Changing a nanobody against a RelE/ParE family toxin

The target is a type II toxin-antitoxin system RelE/ParE family toxin from an unclassified Brevundimonas, possibly one domain of it.

Target sequence: MKDEARLKFTARARRDLDGARAWLMQPGSGRKAHNRYVAILRALLDLQHHPLRWATSEHIGVRKRSVEGHSLLYQISRDGEFVTVLRIFGPYQDRTSL

Starting nanobody, numbered sequentially along the chain: QVQLQESGGGLVQAGGSLRLSCAVSGITVSTYATYWYRQAPGKQRELVAIIGKYGFIIYADSAKGRFTISRDNTKNTVYLQMDNLKPEDTAVYYCNAYRGGADYWGQGTQVTVSS

The predicted pose of the binder on its target:
Amino acid sequence: MKDEARLKFTARARRDLDGARAWLMQPGSGRKAHNRYVAILRALLDLQHHPLRWATSEHIGVRKRSVEGHSLLYQISRDGEFVTVLRIFGPYQDRTSL
Amino acid sequence: QVQLQESGGGLVQAGGSLRLSCAVSGITVSTYATYWYRQAPGKQRELVAIIGKYGFIIYADSAKGRFTISRDNTKNTVYLQMDNLKPEDTAVYYCNAYRGGADYWGQGTQVTVSS
């Protein structure tokens, strides 16, 4: 029924996104790193569309979408109105805590 | 048929301002994420700013504090207000509307900033 949701970020997810930008967009980064950062942004925004498409994670009530070596962890509100991004884990990052 | 048409580019002196418009037809722009990119001759295209479906906004580092993205849903138009322009802002500026599976581009508008 609801397959469109509004996107929110936790404070930690915003910091995770800033970290991804800093890593991928650092001076000397090439076209591939830029394209990866843009792909991550597009994947985050696309969570608003059909957010149940992606698999559940090991954390109860938390879903995971993988893109460009990053894991986007999010929750869908009970009424389906909101998608909240909880974490954005990069490659080789410790992923044991939310 | 979907069309994105940029306008508002031109020649401006350093320190000046321009407002770019991306007029959209054939889709409801507020249901898409809209991106501004720019590309200088001989350089790779780079992201400038994003405005998301519900107004979520992201700026590239080069744009923060100087550029403002906005959307007027009644005119189906996205804007990029560019202040304190520098010669390194000289580029063709493109708008892009994207929503999973749909990827529409404008033709671009030239911005030239002289010293």
């Amino acid at each position: 029924m609801k397959d469109e949701a509004r996107l929110k970020f936790t404070a930690r997810a915003r910091r995770d996104l800033d970290g991804a930008r800093a890593w991928l967009m650092q001076p000397g980064s090439g076209r591939k790193a830029h394209n990866r950062y843009v792909a991550i942004l597009r994947a985050l925004l696309d969570l608003q569309h059909h957010p149940l498409r992606w698999a559940t994670s090991e954390h109860i009530g938390v879903r995971k979408r993988s893109v460009e070596g990053h894991s986007l962890l999010y929750q869908i509100s009970r009424d389906g109105e909101f998608v909240t991004v909880l974490r954005i884990f990069g490659p080789y990052q410790d992923r044991t805590s939310l | 048929q979907v069309q994105l048409q940029e306008s508002g580019g031109g020649l401006v002196q350093a320190g000046g301002s321009l407002r770019l418009s991306c007029a959209v037809s054939g889709i409801t722009v507020s249901t898409y994420a809209t991106y501004w990119y720019r590309q200088a001759p001989g350089k790779q295209r780079e992201l400038v700013a994003i405005i998301g479906k519900y107004g979520f906004i992201i700026y590239a580092d080069s744009a923060k504090g100087r550029f403002t993205i906005s959307r007027d849903n009644t005119k189906n138009t996205v804007y990029l207000q560019m202040d304190n322009l520098k010669p390194e802002d000289t580029a063709v500026y493109y708008c892009n509307a994207y929503r999973g599976g749909a990827d529409y581009w404008g033709q671009g508008t030239q911005v030239t900033v002289s010293s």

Every structure and binding outcome here is computed, and none has been measured.

Trial 1. Q: The binder's G100, in CDR3, makes a backbone hydrogen bond to the target's D46. In what direction, if any, would G100V move predicted binding? A: Sharply downward, so the starting design remains the running best. The variant cannot be placed on the target with confidence. Glycine allows backbone angles that a branched residue resists, so valine may keep the loop from presenting its backbone to D46.

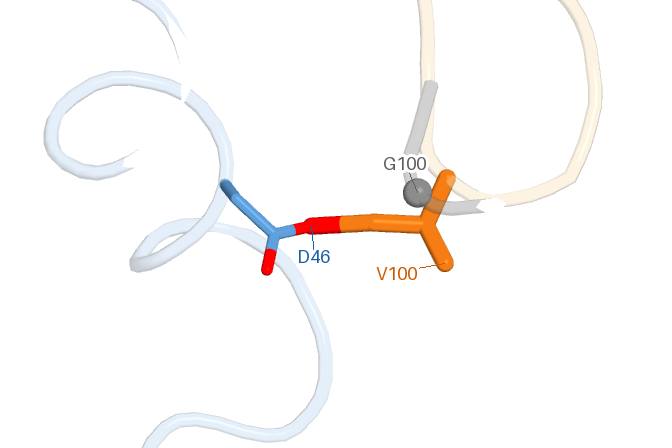
G100V beside the target's D46, with the old side chain in gray, the new one in orange and target residues in blue. These views use one predicted model apiece and draw its polar contacts as dashes; the description keeps to bonds found in a majority of the models.

Trial 2. Q: The binder's Y54, in CDR2, rests against R6 on a strand of the target. True or false: relative to the running best, Y54A would favor predicted binding. A: False; it is predicted to disfavor binding strongly, and the change is dropped. No reliable arrangement of the two proteins emerges. An aromatic ring offers a broad face to arginine's long side chain, and alanine's methyl group is probably too small to replace it.

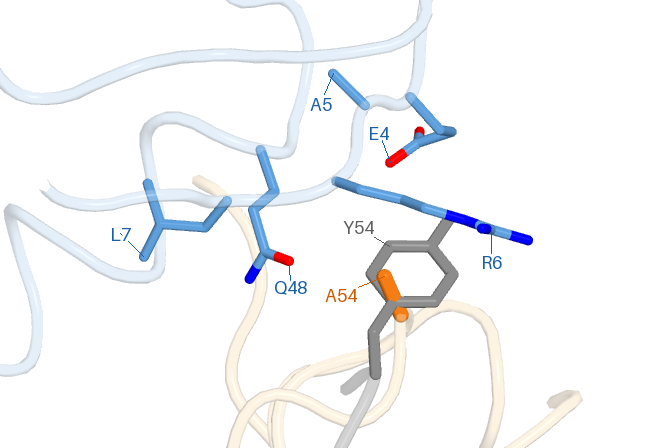
Y54A with the target's E4, A5, R6, L7 and Q48.

Trial 3. Q: The binder's N96, in CDR3, hydrogen-bonds to R42 on a target helix. Is the binder predicted to bind better with N96D? A: No, worse, and asparagine stays. The variant's position on the target is uncertain. A negative charge beside arginine looks attractive, but aspartate gives up the amide's ability to donate hydrogen bonds and is costly to bury, either of which might outweigh the attraction.

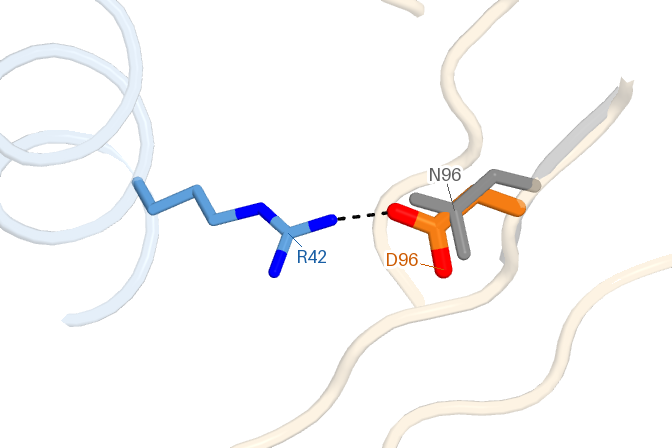
N96D next to the target's R42.

Trial 4. Q: If N96W puts a large aromatic ring in place of that hydrogen-bonding partner of the target's R42, does predicted binding go down? A: Yes, it drops steeply, and the running best is unchanged. The prediction settles on no dependable complex. Tryptophan can stack against arginine, but here it probably crowds a spot where the binder's Y35 and Y98 already meet R42, while also removing the amide.

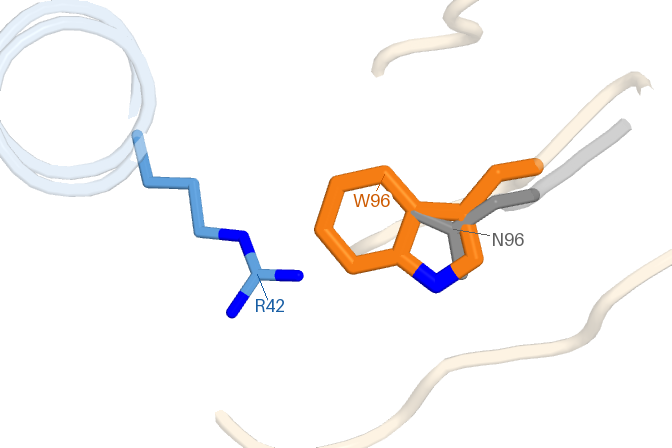
N96W and the target's R42.

Trial 5. Q: N96S offers the target's R42 a small hydroxyl group instead of asparagine's amide. In what direction, if any, would this move predicted binding? A: Downward, so serine is not kept. Again there is no trustworthy placement of the binder. Serine can form hydrogen bonds, but it is shorter than asparagine and may not reach the same partner.

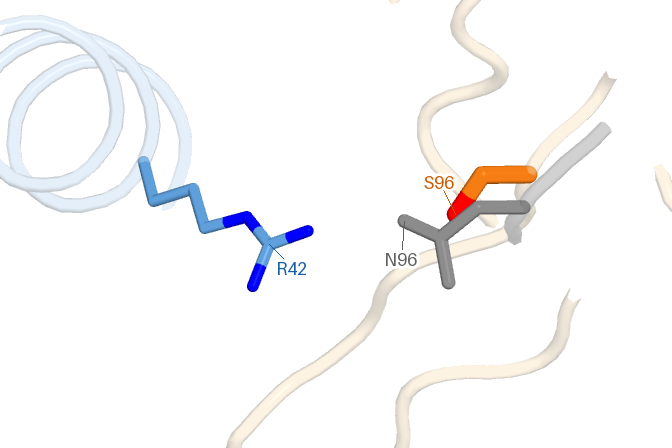
N96S alongside the target's R42.

Trial 6. Q: The binder's Y35, in CDR1, lies against the target's R42. True or false: relative to the running best, Y35D would favor predicted binding. A: False; it is predicted to disfavor binding by a wide margin, and tyrosine remains. The binder finds no well-defined seat on the target. The likely lesson is that R42 needs a surface to lie against here, which a short acidic side chain cannot supply despite its complementary charge.

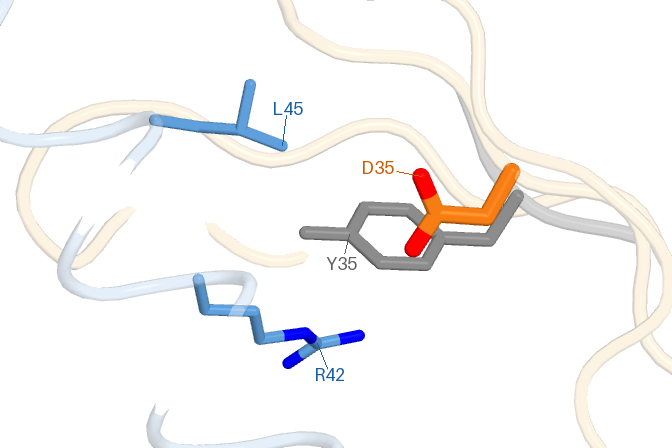
Y35D with the target's R42 and L45.

Trial 7. Q: N96Q keeps the kind of amide that hydrogen-bonds to the target's R42 but lengthens the side chain by one carbon. Is the binder predicted to bind better with it? A: No, worse, and the change is set aside. The modelled complex is again uncertain. With aspartate, tryptophan, serine and glutamine all falling short, position 96 seems to need both the chemistry and the exact reach of asparagine.

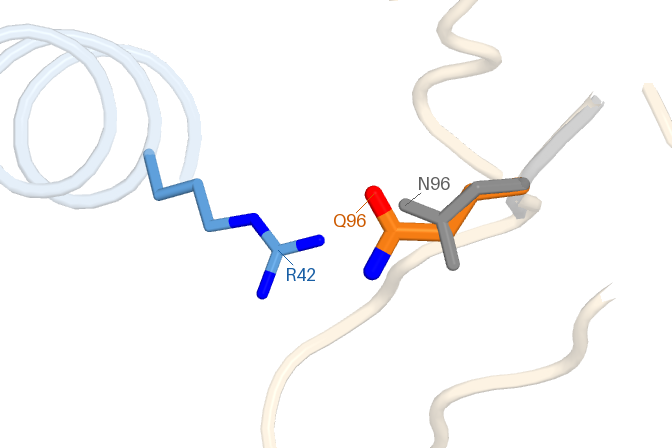
N96Q near the target's R42, with the variant laid onto the earlier design's pose.

Trial 8. Q: The binder's I58, in CDR2, only grazes the target's Y37 and L41. If I58F is introduced, does predicted binding go down? A: No, it holds about steady, and the running best keeps isoleucine. The new ring presses against the target's R21, Y37 and L41. Elsewhere, the binder's own Y37 gains a hydrogen bond to the target's R42, and the binder's L47 meets the target's V38. However, the binder's Q44 loses its hydrogen bond to the backbone of the target's R31, and the binder's F56 leaves the target's F9. The gains and losses appear to cancel.

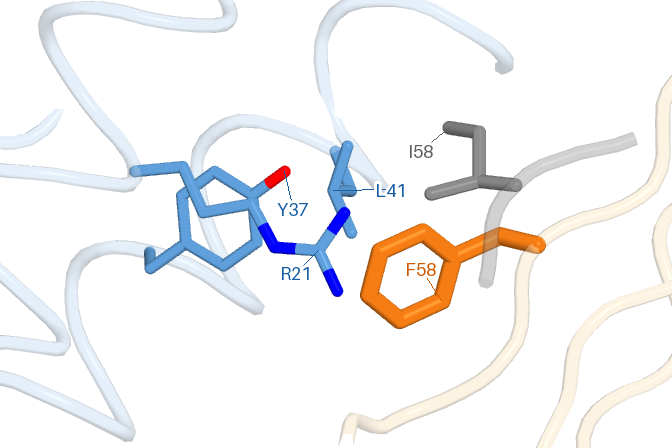
I58F among the target's R21, Y37 and L41.

Trial 9. Q: The binder's D103, in CDR3, forms a salt bridge with the target's R42. In what direction, if any, would D103L move predicted binding? A: Far downward, so aspartate stays. No convincing bound arrangement is found. Leucine cannot pair with a positive charge, and the drop suggests that R42 needs an acidic partner at this position, although acids did not help at binder positions 35 and 96.

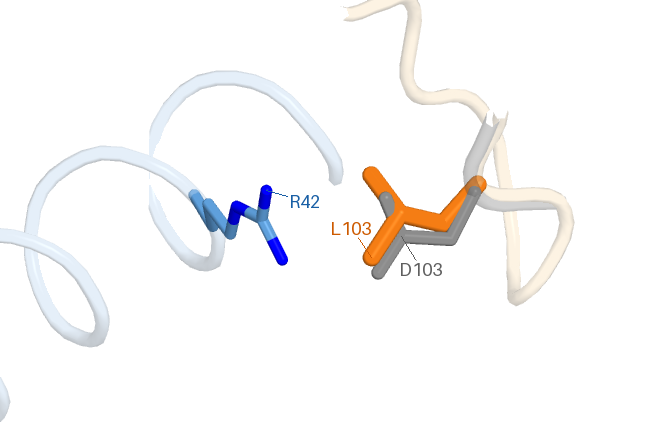
D103L and the target's R42, with the variant laid onto the earlier design's pose.

Trial 10. Q: The binder's T31, in CDR1, has no consistent contact with the target. True or false: relative to the running best, T31V would favor predicted binding. A: False; predicted binding is essentially unaffected, and the change is not carried forward. Valine makes no lasting contact either. It has nearly the shape of threonine, and exchanging a hydroxyl for a methyl probably matters little when neither engages the target.

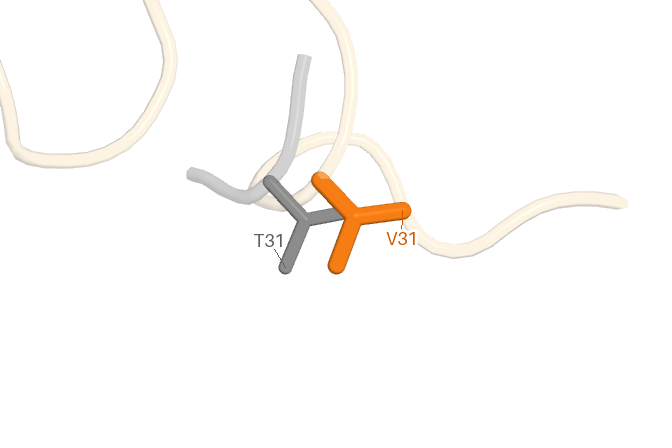
T31V, with no target residue close enough to be drawn.

Trial 11. Q: The binder's A33, in CDR1, sits against L45 on a target helix. Is the binder predicted to bind better with A33P? A: No, much worse, and alanine is retained. The variant has no dependable position on the target. Proline is also small and nonpolar, but it restricts the backbone and removes an amide hydrogen, which could distort the stretch that carries the binder's A33 and Y35.

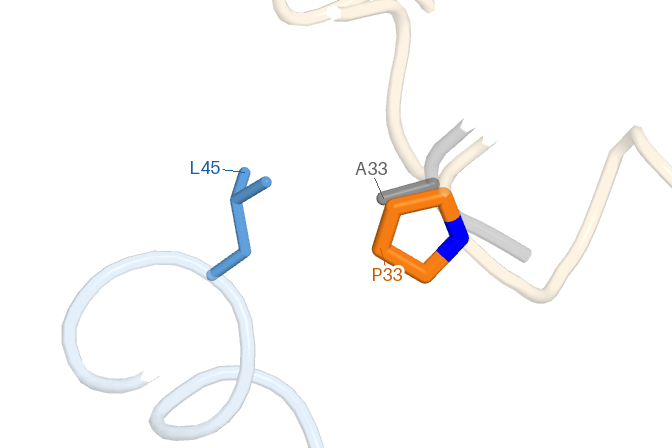
A33P facing the target's L45.

Trial 12. Q: The binder's R99, in CDR3, brushes the target's D46 and H49. If R99L is introduced, does predicted binding go down? A: Yes, it drops, and arginine stays. The way the proteins meet becomes uncertain. Such light contacts do not fully explain the loss, though a long, positively charged side chain may suit the neighborhood of the acidic D46 better than a hydrophobic one.

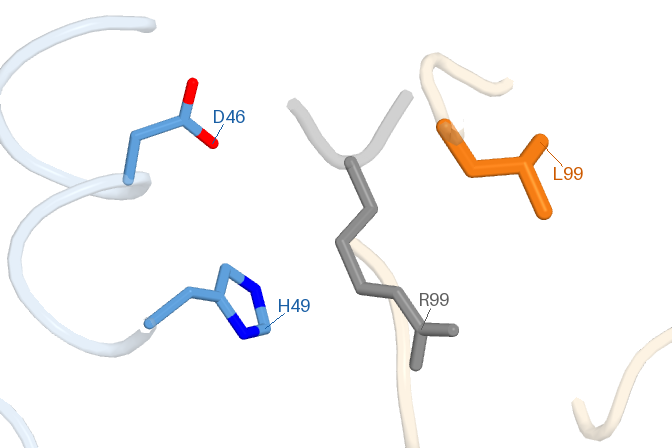
R99L near the target's D46 and H49, with the variant laid onto the earlier design's pose.

Trial 13. Q: The binder's G55, in CDR2, makes no regular contact with the target. In what direction, if any, would G55D move predicted binding? A: Upward, and the design with G55D becomes the running best. Aspartate makes no regular contact either, so the contacts do not explain the gain. It might steady the loop between the binder's Y54 and F56, or suit the charge of this arginine-rich target, but both ideas are conjecture.

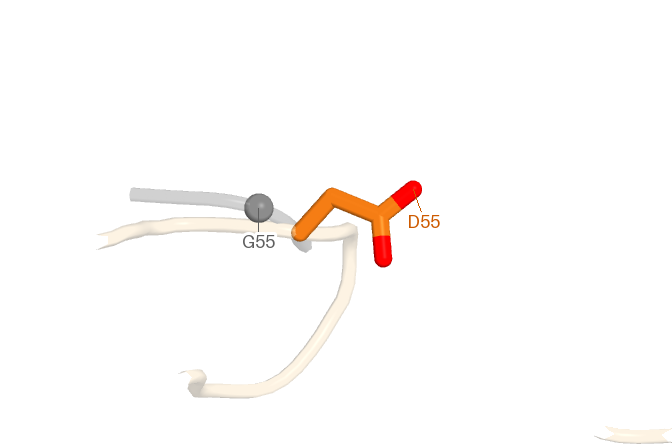
G55D, which has no target residue near enough to be drawn.

Trial 14. Q: With G55D in place, the binder's G100 still hydrogen-bonds through its backbone to the target's D46. True or false: relative to this running best, G100V would favor predicted binding. A: False; it is predicted to disfavor binding, though less severely than in trial 1, and glycine stays. Valine now leans against D46, but the backbone hydrogen bond is gone, and the binder's R99 loses its contact with the target's H49. A nonpolar contact with an acid seems a poor exchange for the close backbone approach that glycine allows.

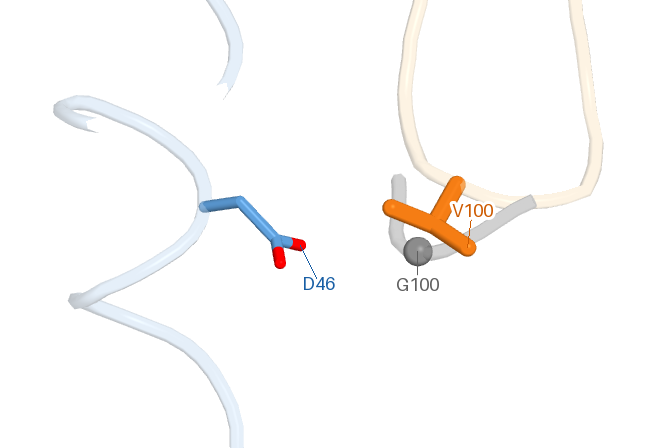
G100V against the target's D46.

Trial 15. Q: The binder's F56, in CDR2, covers a hydrophobic patch formed by the target's L7, F9 and L45. Is the binder predicted to bind better with F56L? A: No, about the same, so the running best keeps phenylalanine. Leucine holds on to L7 and L45 but no longer reaches F9, while the binder's Y98 gains contact with the target's D46. A sizeable hydrophobic side chain seems sufficient here, even without a ring.

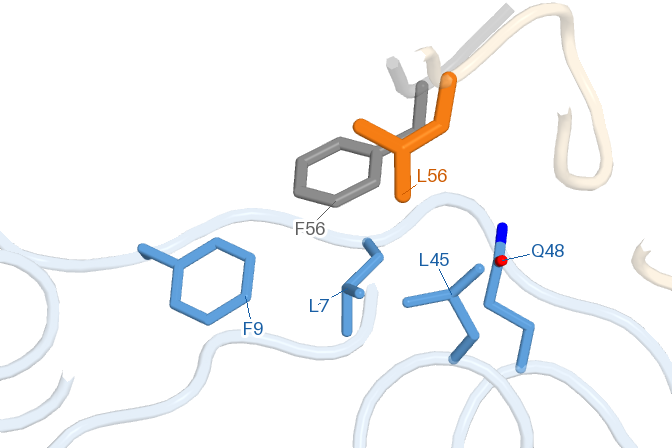
F56L with the target's L7, F9, L45 and Q48.

Trial 16. Q: In the running best, the binder's R99 lies against H49 in a target loop. If R99F is introduced, does predicted binding go down? A: Yes, it drops sharply, and the change is discarded. The binder can no longer be positioned reliably. A phenyl ring could in principle stack with histidine, but like leucine it lacks arginine's charge and flexible reach, which may matter beside the target's D46.

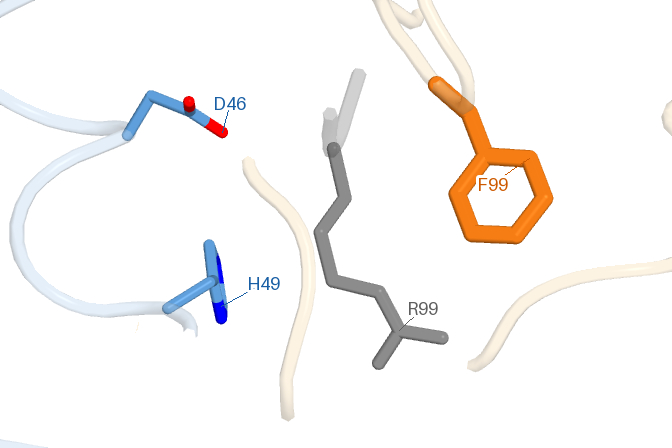
R99F beside the target's D46 and H49.

Trial 17. Q: The binder's Y98, in CDR3, rests on the target's R42. In what direction, if any, would Y98R move predicted binding? A: Steeply downward, and tyrosine is kept. The prediction yields no credible complex. The change removes an aromatic surface and brings a positive charge close to R42, so lost packing and repulsion probably both contribute.

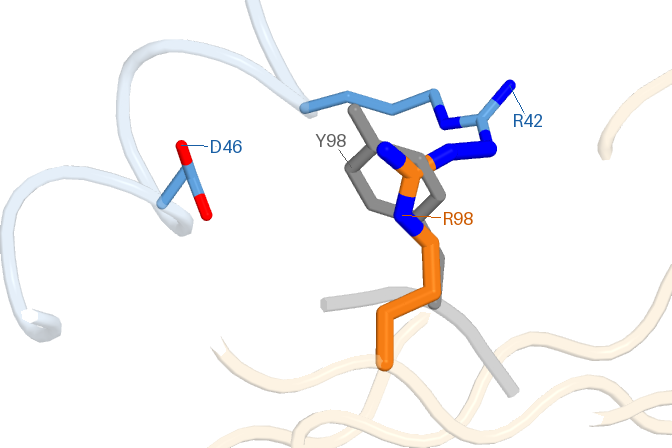
Y98R with the target's R42 and D46.

Trial 18. Q: The binder's K53, in CDR2, forms a salt bridge with the target's E4, and it both touches the target's Q48 and makes a backbone hydrogen bond to it. True or false: relative to the running best, K53L would favor predicted binding. A: True, and the predicted gain is large, so K53L joins G55D in the running best. Leucine gives up the salt bridge but nestles against the target's E4, Q48 and H49, keeping the backbone bond to Q48. The binder's A33 regains contact with the target's L45, and the binder's Q44 meets the target's H34. A salt bridge exposed to water can be worth little, and a compact nonpolar side chain probably fits more snugly among these residues.

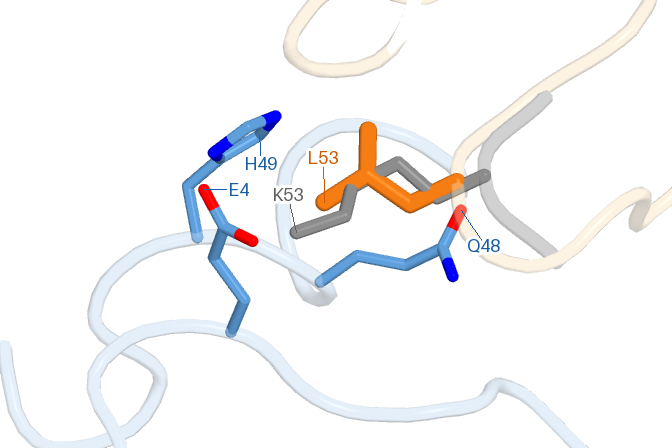
K53L among the target's E4, Q48 and H49.

Trial 19. Q: In the running best, now carrying K53L+G55D, the binder's R99 still lies against the target's H49. Is the binder predicted to bind better with R99F? A: No, worse, and arginine stays. Phenylalanine does touch H49, but the binder shifts on the target. The binder's T31 gains a backbone hydrogen bond to the target's Q48, and the binder's Y32 hydrogen-bonds to the target's E4 and contacts its L45. Meanwhile the binder's A33, Y35 and Y37 lose their contacts with the target's L45, R42 and V38, respectively. The new contacts apparently cannot make up for a looser hold on the helix.

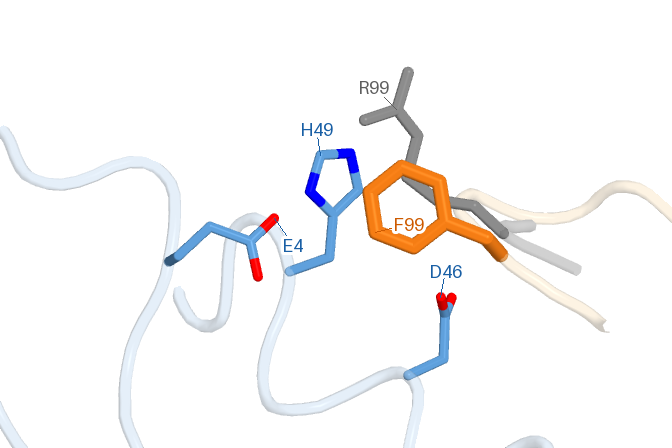
R99F with the target's E4, D46 and H49.

The best design overall carries K53L+G55D. It is predicted to bind far better than the starting nanobody, and its interface is modelled with confidence.

Final sequence: QVQLQESGGGLVQAGGSLRLSCAVSGITVSTYATYWYRQAPGKQRELVAIIGLYDFIIYADSAKGRFTISRDNTKNTVYLQMDNLKPEDTAVYYCNAYRGGADYWGQGTQVTVSS

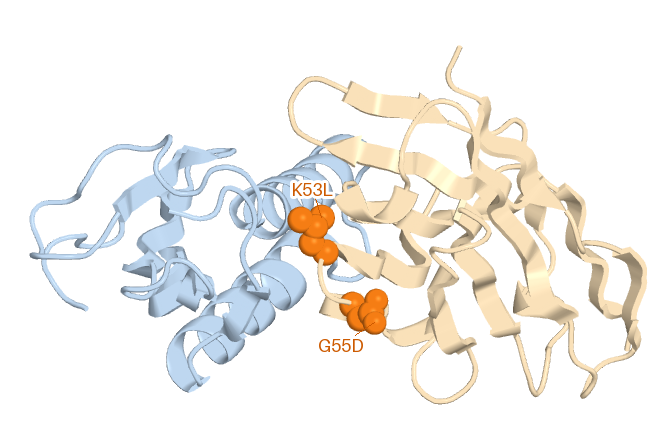
The whole final complex, with the target in pale blue, the binder in pale orange and the side chains changed by K53L+G55D as orange spheres.

What does this target want from a binder? The predictions favor a close hold on the helix that carries the target's R42, L45 and D46. Around R42, they favor aromatic side chains at binder positions 35 and 98 and an acid at 103. They also favor asparagine at 96, although its hydrogen bond to R42 is not among the final model's contacts. Alanine at binder position 33 suits the target's L45, glycine at 100 lets the backbone reach the target's D46, and arginine at 99 is preferred beside the target's H49.

In the binder's CDR2, the predictions favor leucine over lysine at 53, against the target's E4, Q48 and H49, and a large side chain such as tyrosine at 54, against the target's A5 and R6. Either phenylalanine or leucine serves at 56, over the target's L7 and L45. Aspartate at 55 is favored for reasons the contacts do not reveal. The binder's framework also takes part: Y37 meets the target's V38, Q44 meets its R31 and H34, and D61 pairs with its R21, near the like charge of the binder's K64. No trial tests these framework positions.

The predictions argue against proline at binder position 33, valine at 100, hydrophobic replacements at 99 or 103, and stripping the rings from 35, 54 or 98. They also argue against choosing a residue by charge alone, since extra acids beside the target's R42 lower predicted binding, while the largest predicted gain comes with giving up a salt bridge.